Mutations in an antibody Fv modelled against a YdhG-like protein

The starting design is an antibody Fv whose heavy and light variable domains sit together against a bacterial YdhG-like domain-containing protein. All structures are computed, and the effect of each mutation is inferred from how a predictive model rates the interface, not from measurement.

Target sequence: MAAEKTIDAYILGLGDWRGEIVAALRHLIREAAPETRESIKWAQPVFESHGPFAYIKAFPRQVNFGFWRGADLDDPEGLLIGDGDRMRHVTITAPDQMRPDVFTAWVRQAVALNAAKGDPTRNR

Starting design: VH: EVQLVESGAEVKKPGSSVKVSCKASGGSFDNKAVSWVRQAPGQGLEWMGGIYPIYGLANYAQKFQGRVTITADRSTSTVYMELSGLRSEDTAVYYCARRGTRKGVDGWALWGRGTLVTVSS VL: QSVLTQPPSASGTPGQRVTISCSGSSSNIGDYYVYWYQQLPGTAPKLLIYRDDQRPSGVPDRFSGSKSGTSASLAISGLRSEDEADYYCATLDSSLIQNVFGGGTKLTVL

Computed backbone of the complex, before any changes:
């Protein structure tokens, strides 16, 4: 009987400034989209509303905040990066690189896109 | 300007517990981890544990696991460190520390003045 | 008993350059940022260097940090009598999932 890892355990396992960022991003997502379901999938925090819409991945010197439908998000500053059809992420290398207003808007758009178009992992 | 204000010095008997407070004055610590660091007389700095107050998530150094509890009260912007089963070697100055507010600076720029805890029989 | 090893003491004369080493491993210095703290007698520690080699505002540029492999170094040039203090390196250790301090180096200005 295997226990699922929690986002709490993920944050505690970081131990440094990245834990602050992951905790802040989780908080921001829950405030922007209170109906969001969160879990650990593919060894990282995943956030779902009509399928996955966002993930957080910590590395030793950065935290990536990614979106399954990232290519469809309003990004006039060009902060989102990635080469695939839809997925994009922003890289956060220090706590002051948080963009709460921008990130909140992306979360709301991503949830709305999944509601309108369905689960992005189920073909389109 | 945020300041970390710690509770006053304490004298304790072996086997008892101590609870030291750390209040963020002039701001909040909701998205900033708070660490506890102690220093025995003539000795170096020793990290005891820390907390992410927004979720009350605390971790502890192996040495203190089972004896230390770190908690936060977000309504008063106060973090607490409780150490139980006190021994004479727990005599130390206990500091709280966290990141400051300056852009890009993620090291612990803010420190409390320290709380002397003396354990004597 | 720190996983970060510092010399217990260092010394120099005014105007000289002194370095303080901090030796660790791939589970700490090798992967994670190193921080340096200065502790003047009777005071709380003060952040001196963050993220290996960055200075907060108010720290003179004669203090510099560097890292190579699993070792870090603090350099103090133009040594002054007020630099007499204890110096600590600090970083995350991923094996322990703990922040750790080096044992500290007492700098004496002769």
């Amino acid at each position: 009987m295997a226990a699922e890892k929690t986002i709490d355990a993920y944050i505690l396992g970081l131990g440094d400034w990245r834990g602050e960022i992951v905790a802040a991003l989780r908080h921001l997502i829950r405030e922007a989209a209170p109906e969001t379901r969160e879990s650990i999938k593919w060894a990282q925090p995943v956030f779902e509303s009509h399928g996955p819409f966002a993930y957080i991945k910590a590395f030793p010197r950065q935290v990536n905040f990614g979106f399954w439908r990232g290519a469809d998000l309003d990004d006039p500053e060009g902060l989102l990066i990635g080469d695939g059809d839809r997925m994009r992420h922003v890289t956060i290398t220090a706590p002051d690189q948080m963009r709460p207003d921008v990130f909140t808007a992306w979360v709301r758009q991503a949830v709305a896109l999944n509601a309108a178009k369905g689960d992005p992992t189920r073909n389109r | 300007e945020v300041q970390l204000v710690e509770s006053g010095a304490e004298v304790k008997k072996p086997g008892s517990s101590v609870k030291v407070s750390c209040k963020a004055s002039g701001g909040s610590f909701d998205n900033k981890a708070v660490s506890w660091v102690r220093q025995a007389p003539g000795q170096g700095l020793e990290w005891m544990g820390g907390i992410y107050p927004i979720y009350g998530l605390a971790n502890y150094a192996q040495k203190f696991q089972g004896r230390v509890t770190i908690t936060a009260d977000r309504s008063t912007s106060t973090v607490y460190m409780e150490l139980s089963g006190l021994r004479s070697e727990d005599t130390a100055v206990y500091y709280c520390a966290r990141r400051g507010t300056r852009k890009g600076v993620d090291g612990w720029a803010l420190w409390g003045r320290g709380t002397l805890v003396t354990v004597s029989s | 008993q720190s996983v970060l090893t510092q010399p217990p003491s260092a010394s120099g004369t005014p105007g000289q350059r002194v370095t303080i080493s901090c030796s660790g491993s791939s589970s700490n210095i090798g992967d994670y940022y190193v921080y340096w703290y200065q502790q003047l007698p009777g005071t709380a520690p003060k952040l001196l260097i963050y993220r290996d080699d960055q200075r907060p505002s108010g720290v003179p540029d004669r203090f510099s940090g560097s890292k190579s492999g699993t070792s870090a170094s603090l350099a103090i040039s133009g040594l002054r009598s007020e630099d007499e203090a204890d110096y600590y390196c600090a970083t995350l250790d991923s094996s322990l999932i703990q922040n750790v301090f080096g044992g500290g180096t007492k700098l004496t200005v002769l």

The prefixes H: and L: mark the heavy and light chains, and unprefixed residues belong to the target. Numbering is sequential along each chain and follows no antibody scheme.

CDR-H2 lies across a helical surface between Asp8 and His27, while H:Ala33 of CDR-H1 and H:Arg99 of CDR-H3 meet Glu20. The rest of CDR-H3 reaches Pro95 and Asp96. In the light chain, CDR-L1 faces Pro60 and Arg61, CDR-L2 meets Arg61 and Thr93, and CDR-L3 covers Gly13, Gly15 and Asp16. Each mutant is built on and compared with the incumbent, the best design up to that point.

Mutant 1. With H:Asp106 to Glu and L:Leu92 to Ile, the modelled interface deteriorates sharply. Originally H:Asp106 rests against Pro95, and L:Leu92 covers the loop residues Gly15 and Asp16. The mutant cannot be placed reliably, so its contacts are unknown. Both mutations look conservative, but one lengthens an acid and the other moves a branch closer to the backbone. Either could upset a close fit.

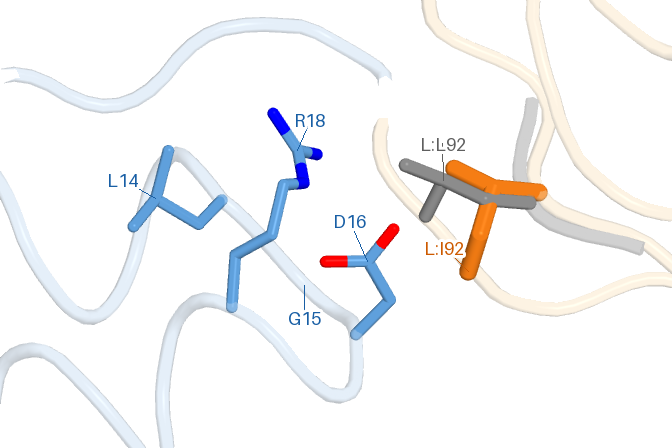
L:Leu92 to Ile near Gly15 and Asp16, overlaid on the incumbent's pose, with the old side chain gray, the new one orange and target residues blue. These views use one predicted model apiece and draw its polar contacts as dashes; a bond that most other predictions lack is treated as absent in the text.

Mutant 2. L:Tyr33 to Glu and L:Tyr35 to Trp, both in CDR-L1, give a design predicted to bind far worse. In the incumbent, L:Tyr33 lies against Arg61 and L:Tyr35 only grazes Trp17. Again no dependable binding arrangement emerges. Glutamate could in principle pair with Arg61, but it gives up an aromatic face, and tryptophan may be too bulky for its site. The two effects cannot be separated.

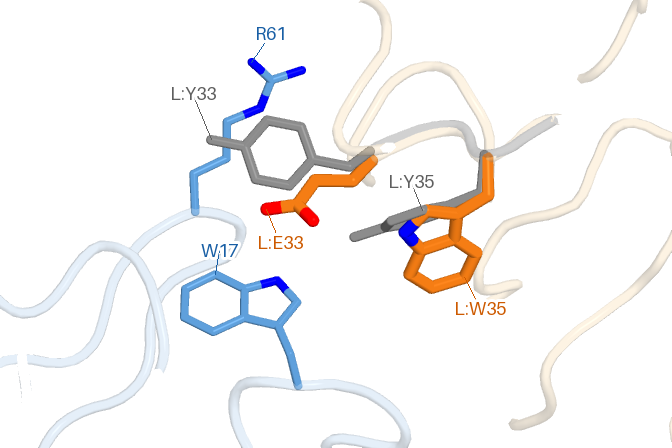
L:Tyr33 to Glu and L:Tyr35 to Trp beside Trp17 and Arg61, overlaid on the incumbent's pose.

Mutant 3. On changing H:Tyr55 to Gln, the modelled interface improves. The tyrosine in CDR-H2 spans Ala23, Arg26 and His27 and hydrogen-bonds to the His27 backbone. Glutamine touches Ala23 and bonds to that residue's backbone instead. The contacts, which become less extensive, do not explain the gain, although the slimmer side chain may settle more easily against the helix. This mutant becomes the incumbent.

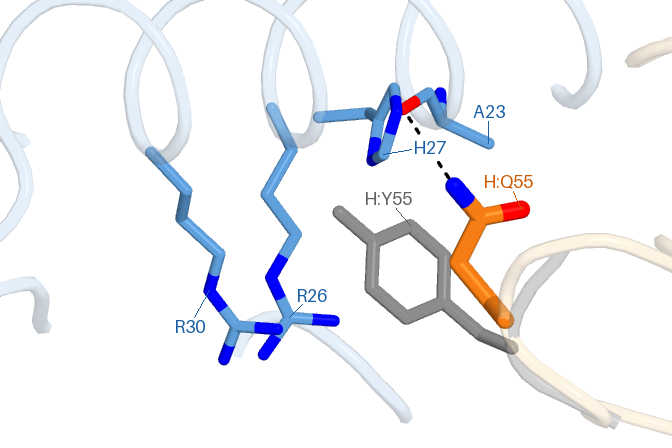
H:Tyr55 to Gln beside Ala23, Arg26, His27 and Arg30.

Mutant 4. H:Tyr52 to Asn makes the modelled interface deteriorate severely. The tyrosine covers Ile11, Leu12, Gly19 and Glu20, whereas asparagine just brushes Glu20 and Ala23. Its CDR-H2 neighbours suffer too: H:Ile54 loses His27, H:Gln55 its hydrogen bond and H:Leu57 its contact with Ile11. A new contact between H:Asp106 and Trp17 does not compensate. The ring appears to seat the whole loop on a partly hydrophobic patch that a short amide cannot fill.

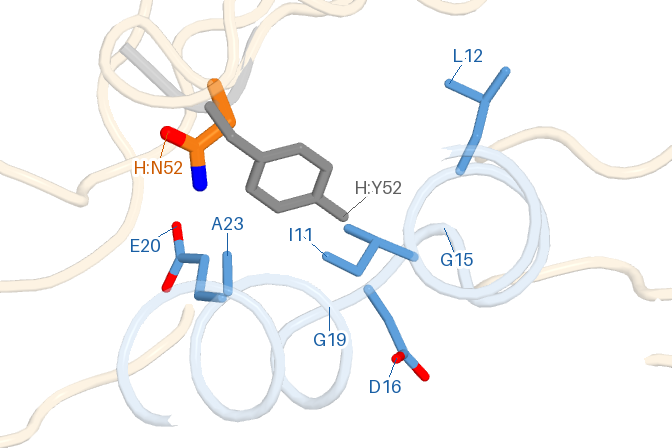
H:Tyr52 to Asn among Ile11, Leu12, Gly19, Glu20 and Ala23.

Mutant 5. The design carrying H:Arg99 to Tyr is predicted to bind much worse. Arginine forms a salt bridge with Glu20 and touches Pro95. Tyrosine instead leans on Trp17 and hydrogen-bonds to its backbone. H:Lys103 and H:Gly104 both lose Asp96, and L:Arg51 loses its bond to Thr93. Putting a rigid, neutral ring in place of a flexible cation beside Glu20 seems to disturb the site well beyond the mutation.

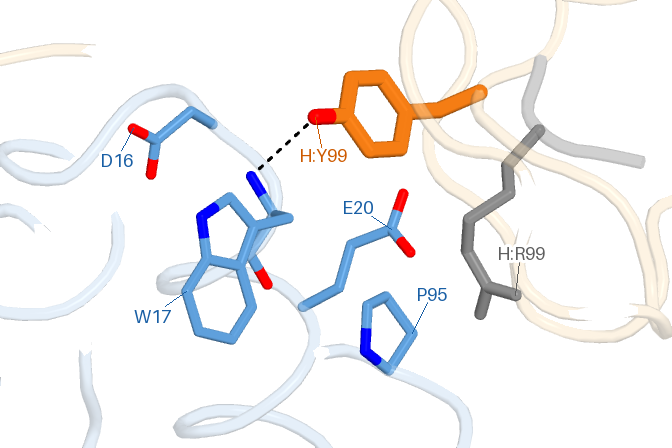
H:Arg99 to Tyr near Asp16, Trp17, Glu20 and Pro95.

Mutant 6. When H:Gln55 to Phe is combined with H:Lys103 to Gly, the modelled interface improves. Phenylalanine gives up the hydrogen bond to Ala23 but spreads across Ile11, Ala23, Arg26, His27 and Arg30. In CDR-H3, glycine retains little of the lysine's contact with Asp96. H:Arg99 trades Pro95 for Asp16, and H:Asp106 gains Trp17. Broad nonpolar coverage of the helix is a plausible cause, but the glycine may also contribute. Both mutations pass into the new incumbent.

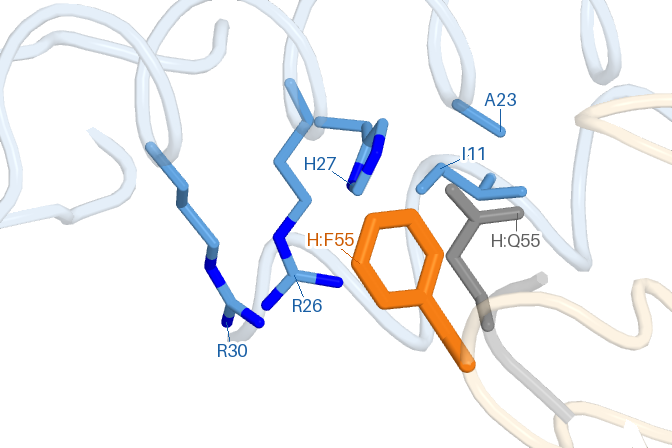
H:Gln55 to Phe beside Ile11, Ala23, Arg26, His27 and Arg30.

Mutant 7. H:Ile54 to Leu together with H:Gly103 to His is predicted to bind worse. Leucine keeps the isoleucine's contact with His27 and adds Ala23, while histidine, like glycine, hardly reaches Asp96. H:Tyr52 gains a hydrogen bond to the Asp16 backbone but loses Leu12, and H:Asn31 leaves Ala24. These exchanges suggest a small shift of the heavy chain, without showing which mutation is responsible.

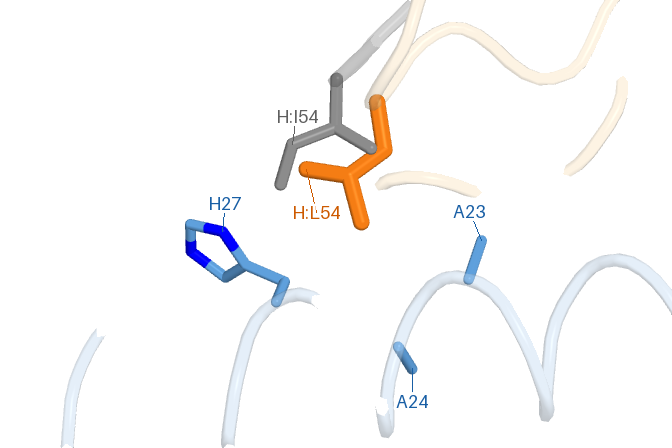
H:Ile54 to Leu near Ala23, Ala24 and His27.

Mutant 8. After H:Asn31 to Phe and H:Arg99 to Lys, the modelled interface deteriorates greatly. The CDR-H1 asparagine touches Ala24, whereas phenylalanine meets His27. Arginine now lies along Asp16, Trp17 and Glu20, and lysine keeps only Glu20, with which it forms a salt bridge. Neither that bridge nor a hydrogen bond from H:Tyr52 to the Asp16 backbone rescues the design. Arginine's broad guanidinium group may matter beyond its charge, though the bulky phenylalanine could also be at fault.

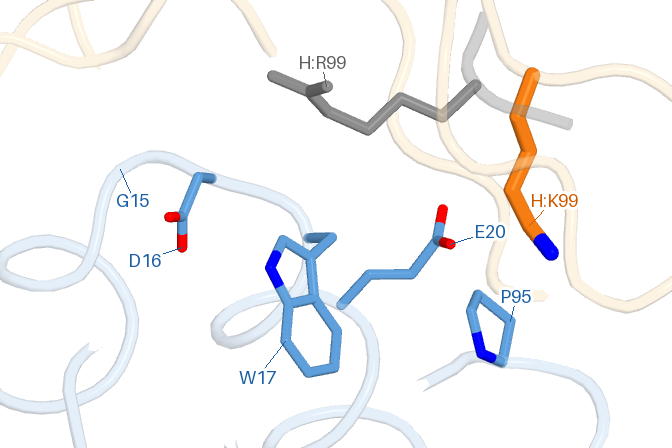
H:Arg99 to Lys near Asp16, Trp17 and Glu20.

Mutant 9. With L:Ser94 to Asp and L:Ile97 to Asn, both in CDR-L3, the design is predicted to bind better. Neither serine nor aspartate engages the target consistently, and asparagine sits against Gly13 just as isoleucine does. The contacts therefore leave the gain unexplained. More polar residues may suit this edge of the interface or alter the loop's shape. The pair is carried forward in the incumbent.

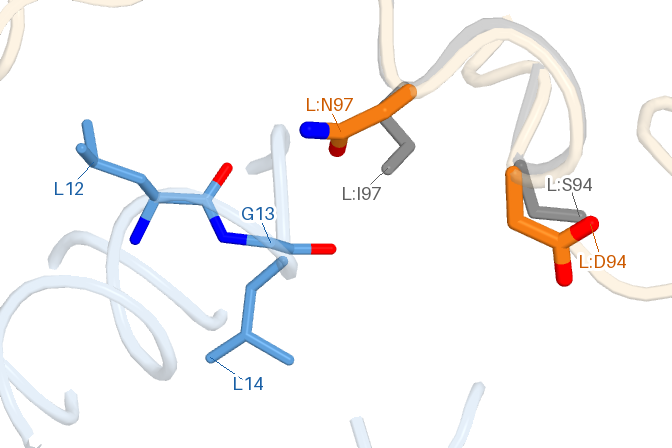
L:Ile97 to Asn and L:Ser94 to Asp, shown with Leu12, Gly13 and Leu14.

Mutant 10. L:Arg51 to Phe causes the modelled interface to deteriorate. The CDR-L2 arginine hydrogen-bonds to the Thr93 backbone and touches Ala94. Phenylalanine contacts Trp17, Ala94 and Pro95 but cannot supply that bond. H:Asp106 loses Pro95 and comes close to the similarly charged Glu20. H:Asn31 also loses Ala24, and H:Lys32 loses the salt bridge it makes with Glu20 in the incumbent. Extra nonpolar contact apparently fails to replace the polar attachment.

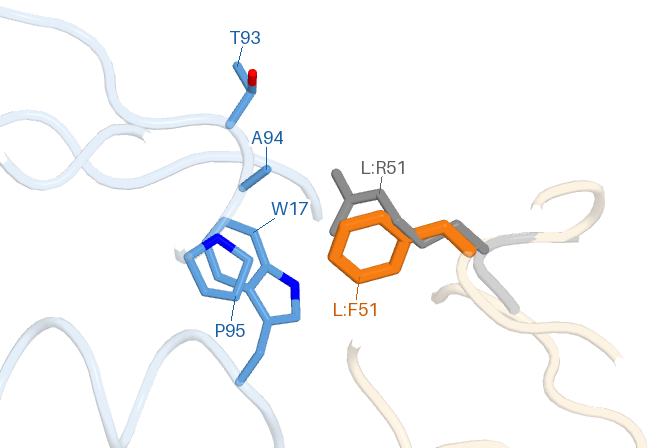
L:Arg51 to Phe near Trp17, Thr93, Ala94 and Pro95.

Mutant 11. Pairing L:Tyr32 to His with L:Leu92 to Gly yields a design predicted to bind far worse. Histidine exchanges the tyrosine's contact with Pro60 for a hydrogen bond to Asp16, and glycine no longer covers Gly15 and Asp16. The new bond probably cannot offset the loss of both packing surfaces. L:Leu92 also changes in mutant 1, but neither case isolates it.

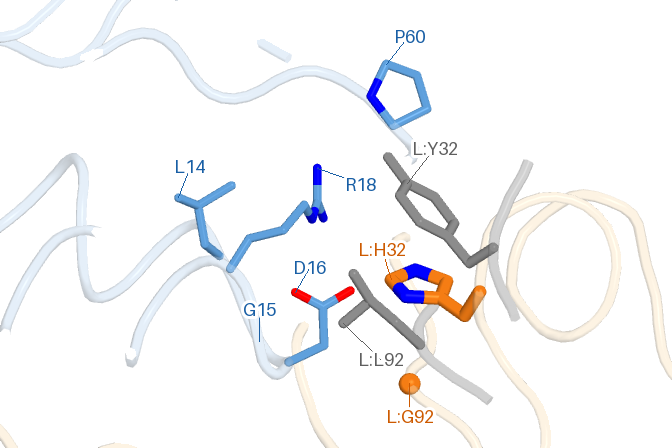
L:Tyr32 to His and L:Leu92 to Gly near Gly15, Asp16 and Pro60.

Mutant 12. H:Asn31 to Val leaves the modelled interface essentially unchanged. Valine preserves the contact with Ala24 and adds one with His27, to no clear benefit, so the incumbent stays. The amide seems dispensable here, although tolerance of valine does not show that the larger phenylalanine of mutant 8 is harmless.

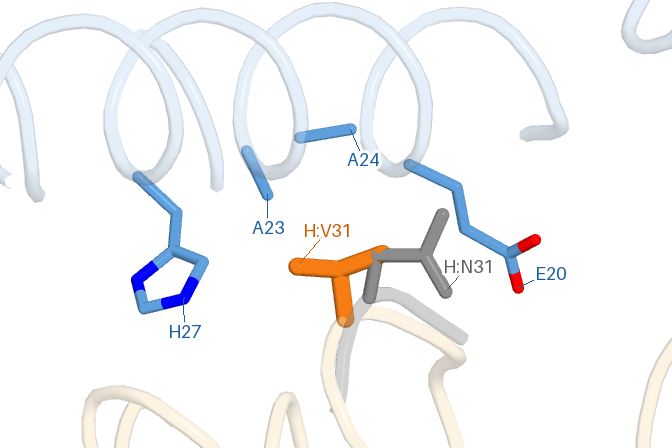
H:Asn31 to Val near Ala23, Ala24 and His27.

Mutant 13. With H:Phe55 to Gly, the design is predicted to bind worse. The ring lies across Ile11, Ala23, Arg26 and His27, and glycine maintains none of these contacts. This single mutation supports a contribution from the phenylalanine, though glycine also loosens the backbone. Since glutamine outperforms tyrosine in mutant 3, the position appears to reward a particular fit more than size or aromaticity alone.

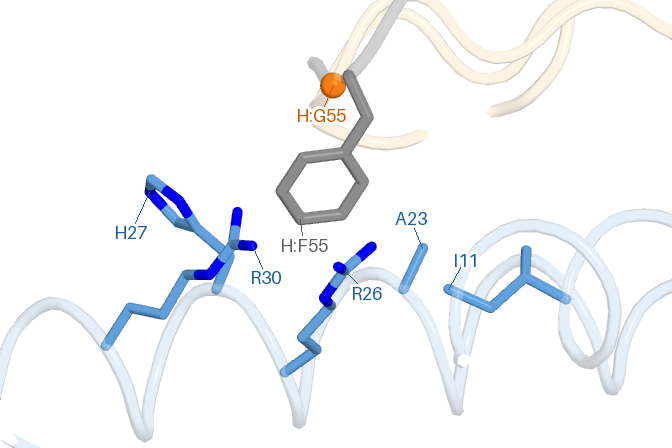
H:Phe55 to Gly beside Ile11, Ala23, Arg26 and His27.

Mutant 14. The modelled interface deteriorates steeply under H:Gly100 to Glu plus L:Arg51 to Leu. Position 100 in CDR-H3 has no lasting target contact with either residue. Leucine loses the hydrogen bond to Thr93 and only skims Ala94. CDR-H1 also loosens, as H:Asn31 loses Ala24, H:Lys32 its salt bridge and H:Ala33 its packing against Glu20. Removing a positive charge while adding a negative one may be unfavorable at a site containing several acids, and CDR-H3 may depend on glycine's flexibility.

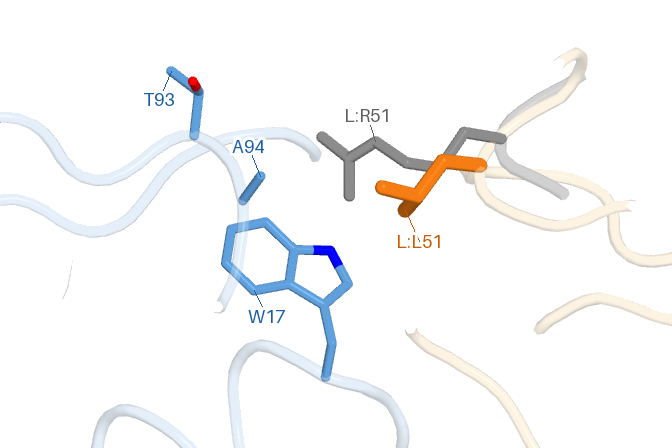
L:Arg51 to Leu near Trp17, Thr93 and Ala94.

Mutant 15. H:Tyr52 to Met with L:Tyr32 to Trp is predicted to bind much worse. In the incumbent, H:Tyr52 covers Ile11, Leu12, Gly19, Glu20 and Ala23, and L:Tyr32 rests on Pro60. No trustworthy complex is obtained for the mutant. As with mutant 4, the result is consistent with a need for the flat ring at H:52, but the enlarged light-chain residue may share the cost.

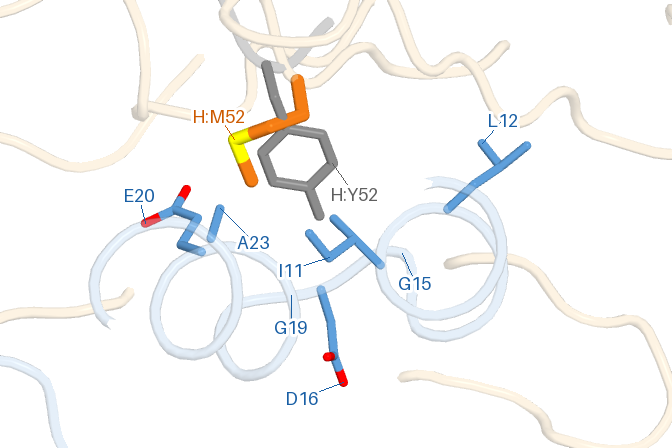
H:Tyr52 to Met near Ile11, Leu12, Gly19, Glu20 and Ala23, overlaid on the incumbent's pose.

Mutant 16. On changing L:Arg51 to Ser, the modelled interface deteriorates. Serine is polar but holds neither Thr93 nor Ala94, presumably because it is too short. H:Lys32 again loses its salt bridge with Glu20, and H:Arg99 loses Asp16. All three replacements of L:Arg51 lose both the Thr93 bond and that salt bridge, suggesting that this arginine helps position the whole Fv.

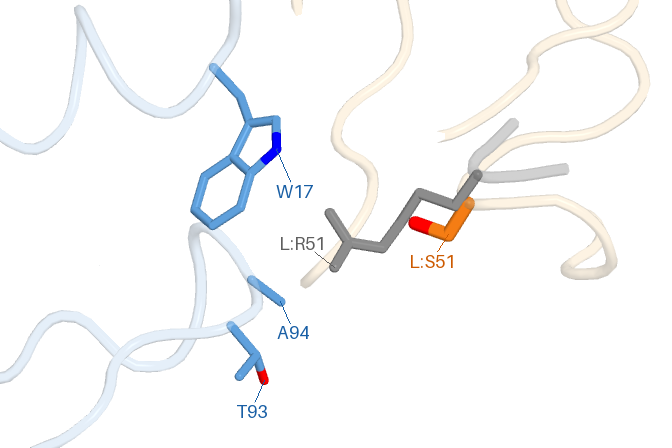
L:Arg51 to Ser near Trp17, Thr93 and Ala94.

The best design overall is mutant 9, which has a confidently modelled interface and is predicted to bind far better than the start. Its net mutations are H:Tyr55 to Phe, H:Lys103 to Gly, L:Ser94 to Asp and L:Ile97 to Asn.

Final design: VH: EVQLVESGAEVKKPGSSVKVSCKASGGSFDNKAVSWVRQAPGQGLEWMGGIYPIFGLANYAQKFQGRVTITADRSTSTVYMELSGLRSEDTAVYYCARRGTRGGVDGWALWGRGTLVTVSS VL: QSVLTQPPSASGTPGQRVTISCSGSSSNIGDYYVYWYQQLPGTAPKLLIYRDDQRPSGVPDRFSGSKSGTSASLAISGLRSEDEADYYCATLDDSLNQNVFGGGTKLTVL

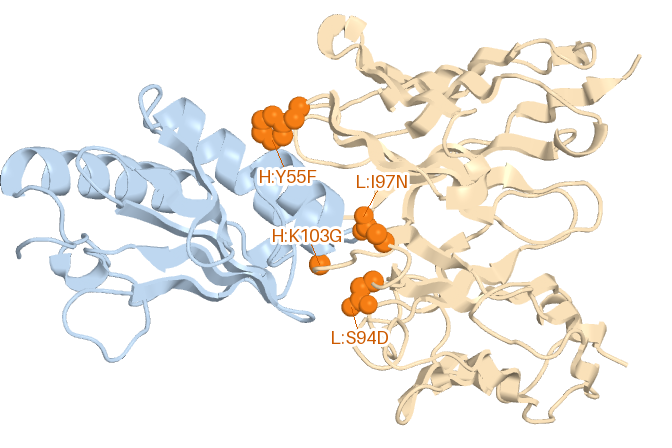
The final complex, with the target pale blue, the binder pale orange and side chains that differ from the start as orange spheres.

Against this target, the predictions favor aromatic coverage of the helical face, with tyrosine at H:52 over Ile11, Leu12, Gly19 and Glu20, and phenylalanine at H:55 along Ala23, Arg26 and His27. They also favor two long, basic side chains: H:Arg99 beside Asp16 and Glu20, and L:Arg51 reaching the Thr93 backbone. Evidence from paired mutations more tentatively supports retaining L:Tyr32 at Pro60, L:Tyr33 at Arg61 and L:Leu92 over Gly15 and Asp16, along with glycine at H:103 and polar residues at L:94 and L:97. H:31 accepts either asparagine or valine. The predictions argue against shrinking the CDR-H2 rings to asparagine at H:52 or glycine at H:55, and against replacing either arginine, even when the substitute brings new contacts of its own.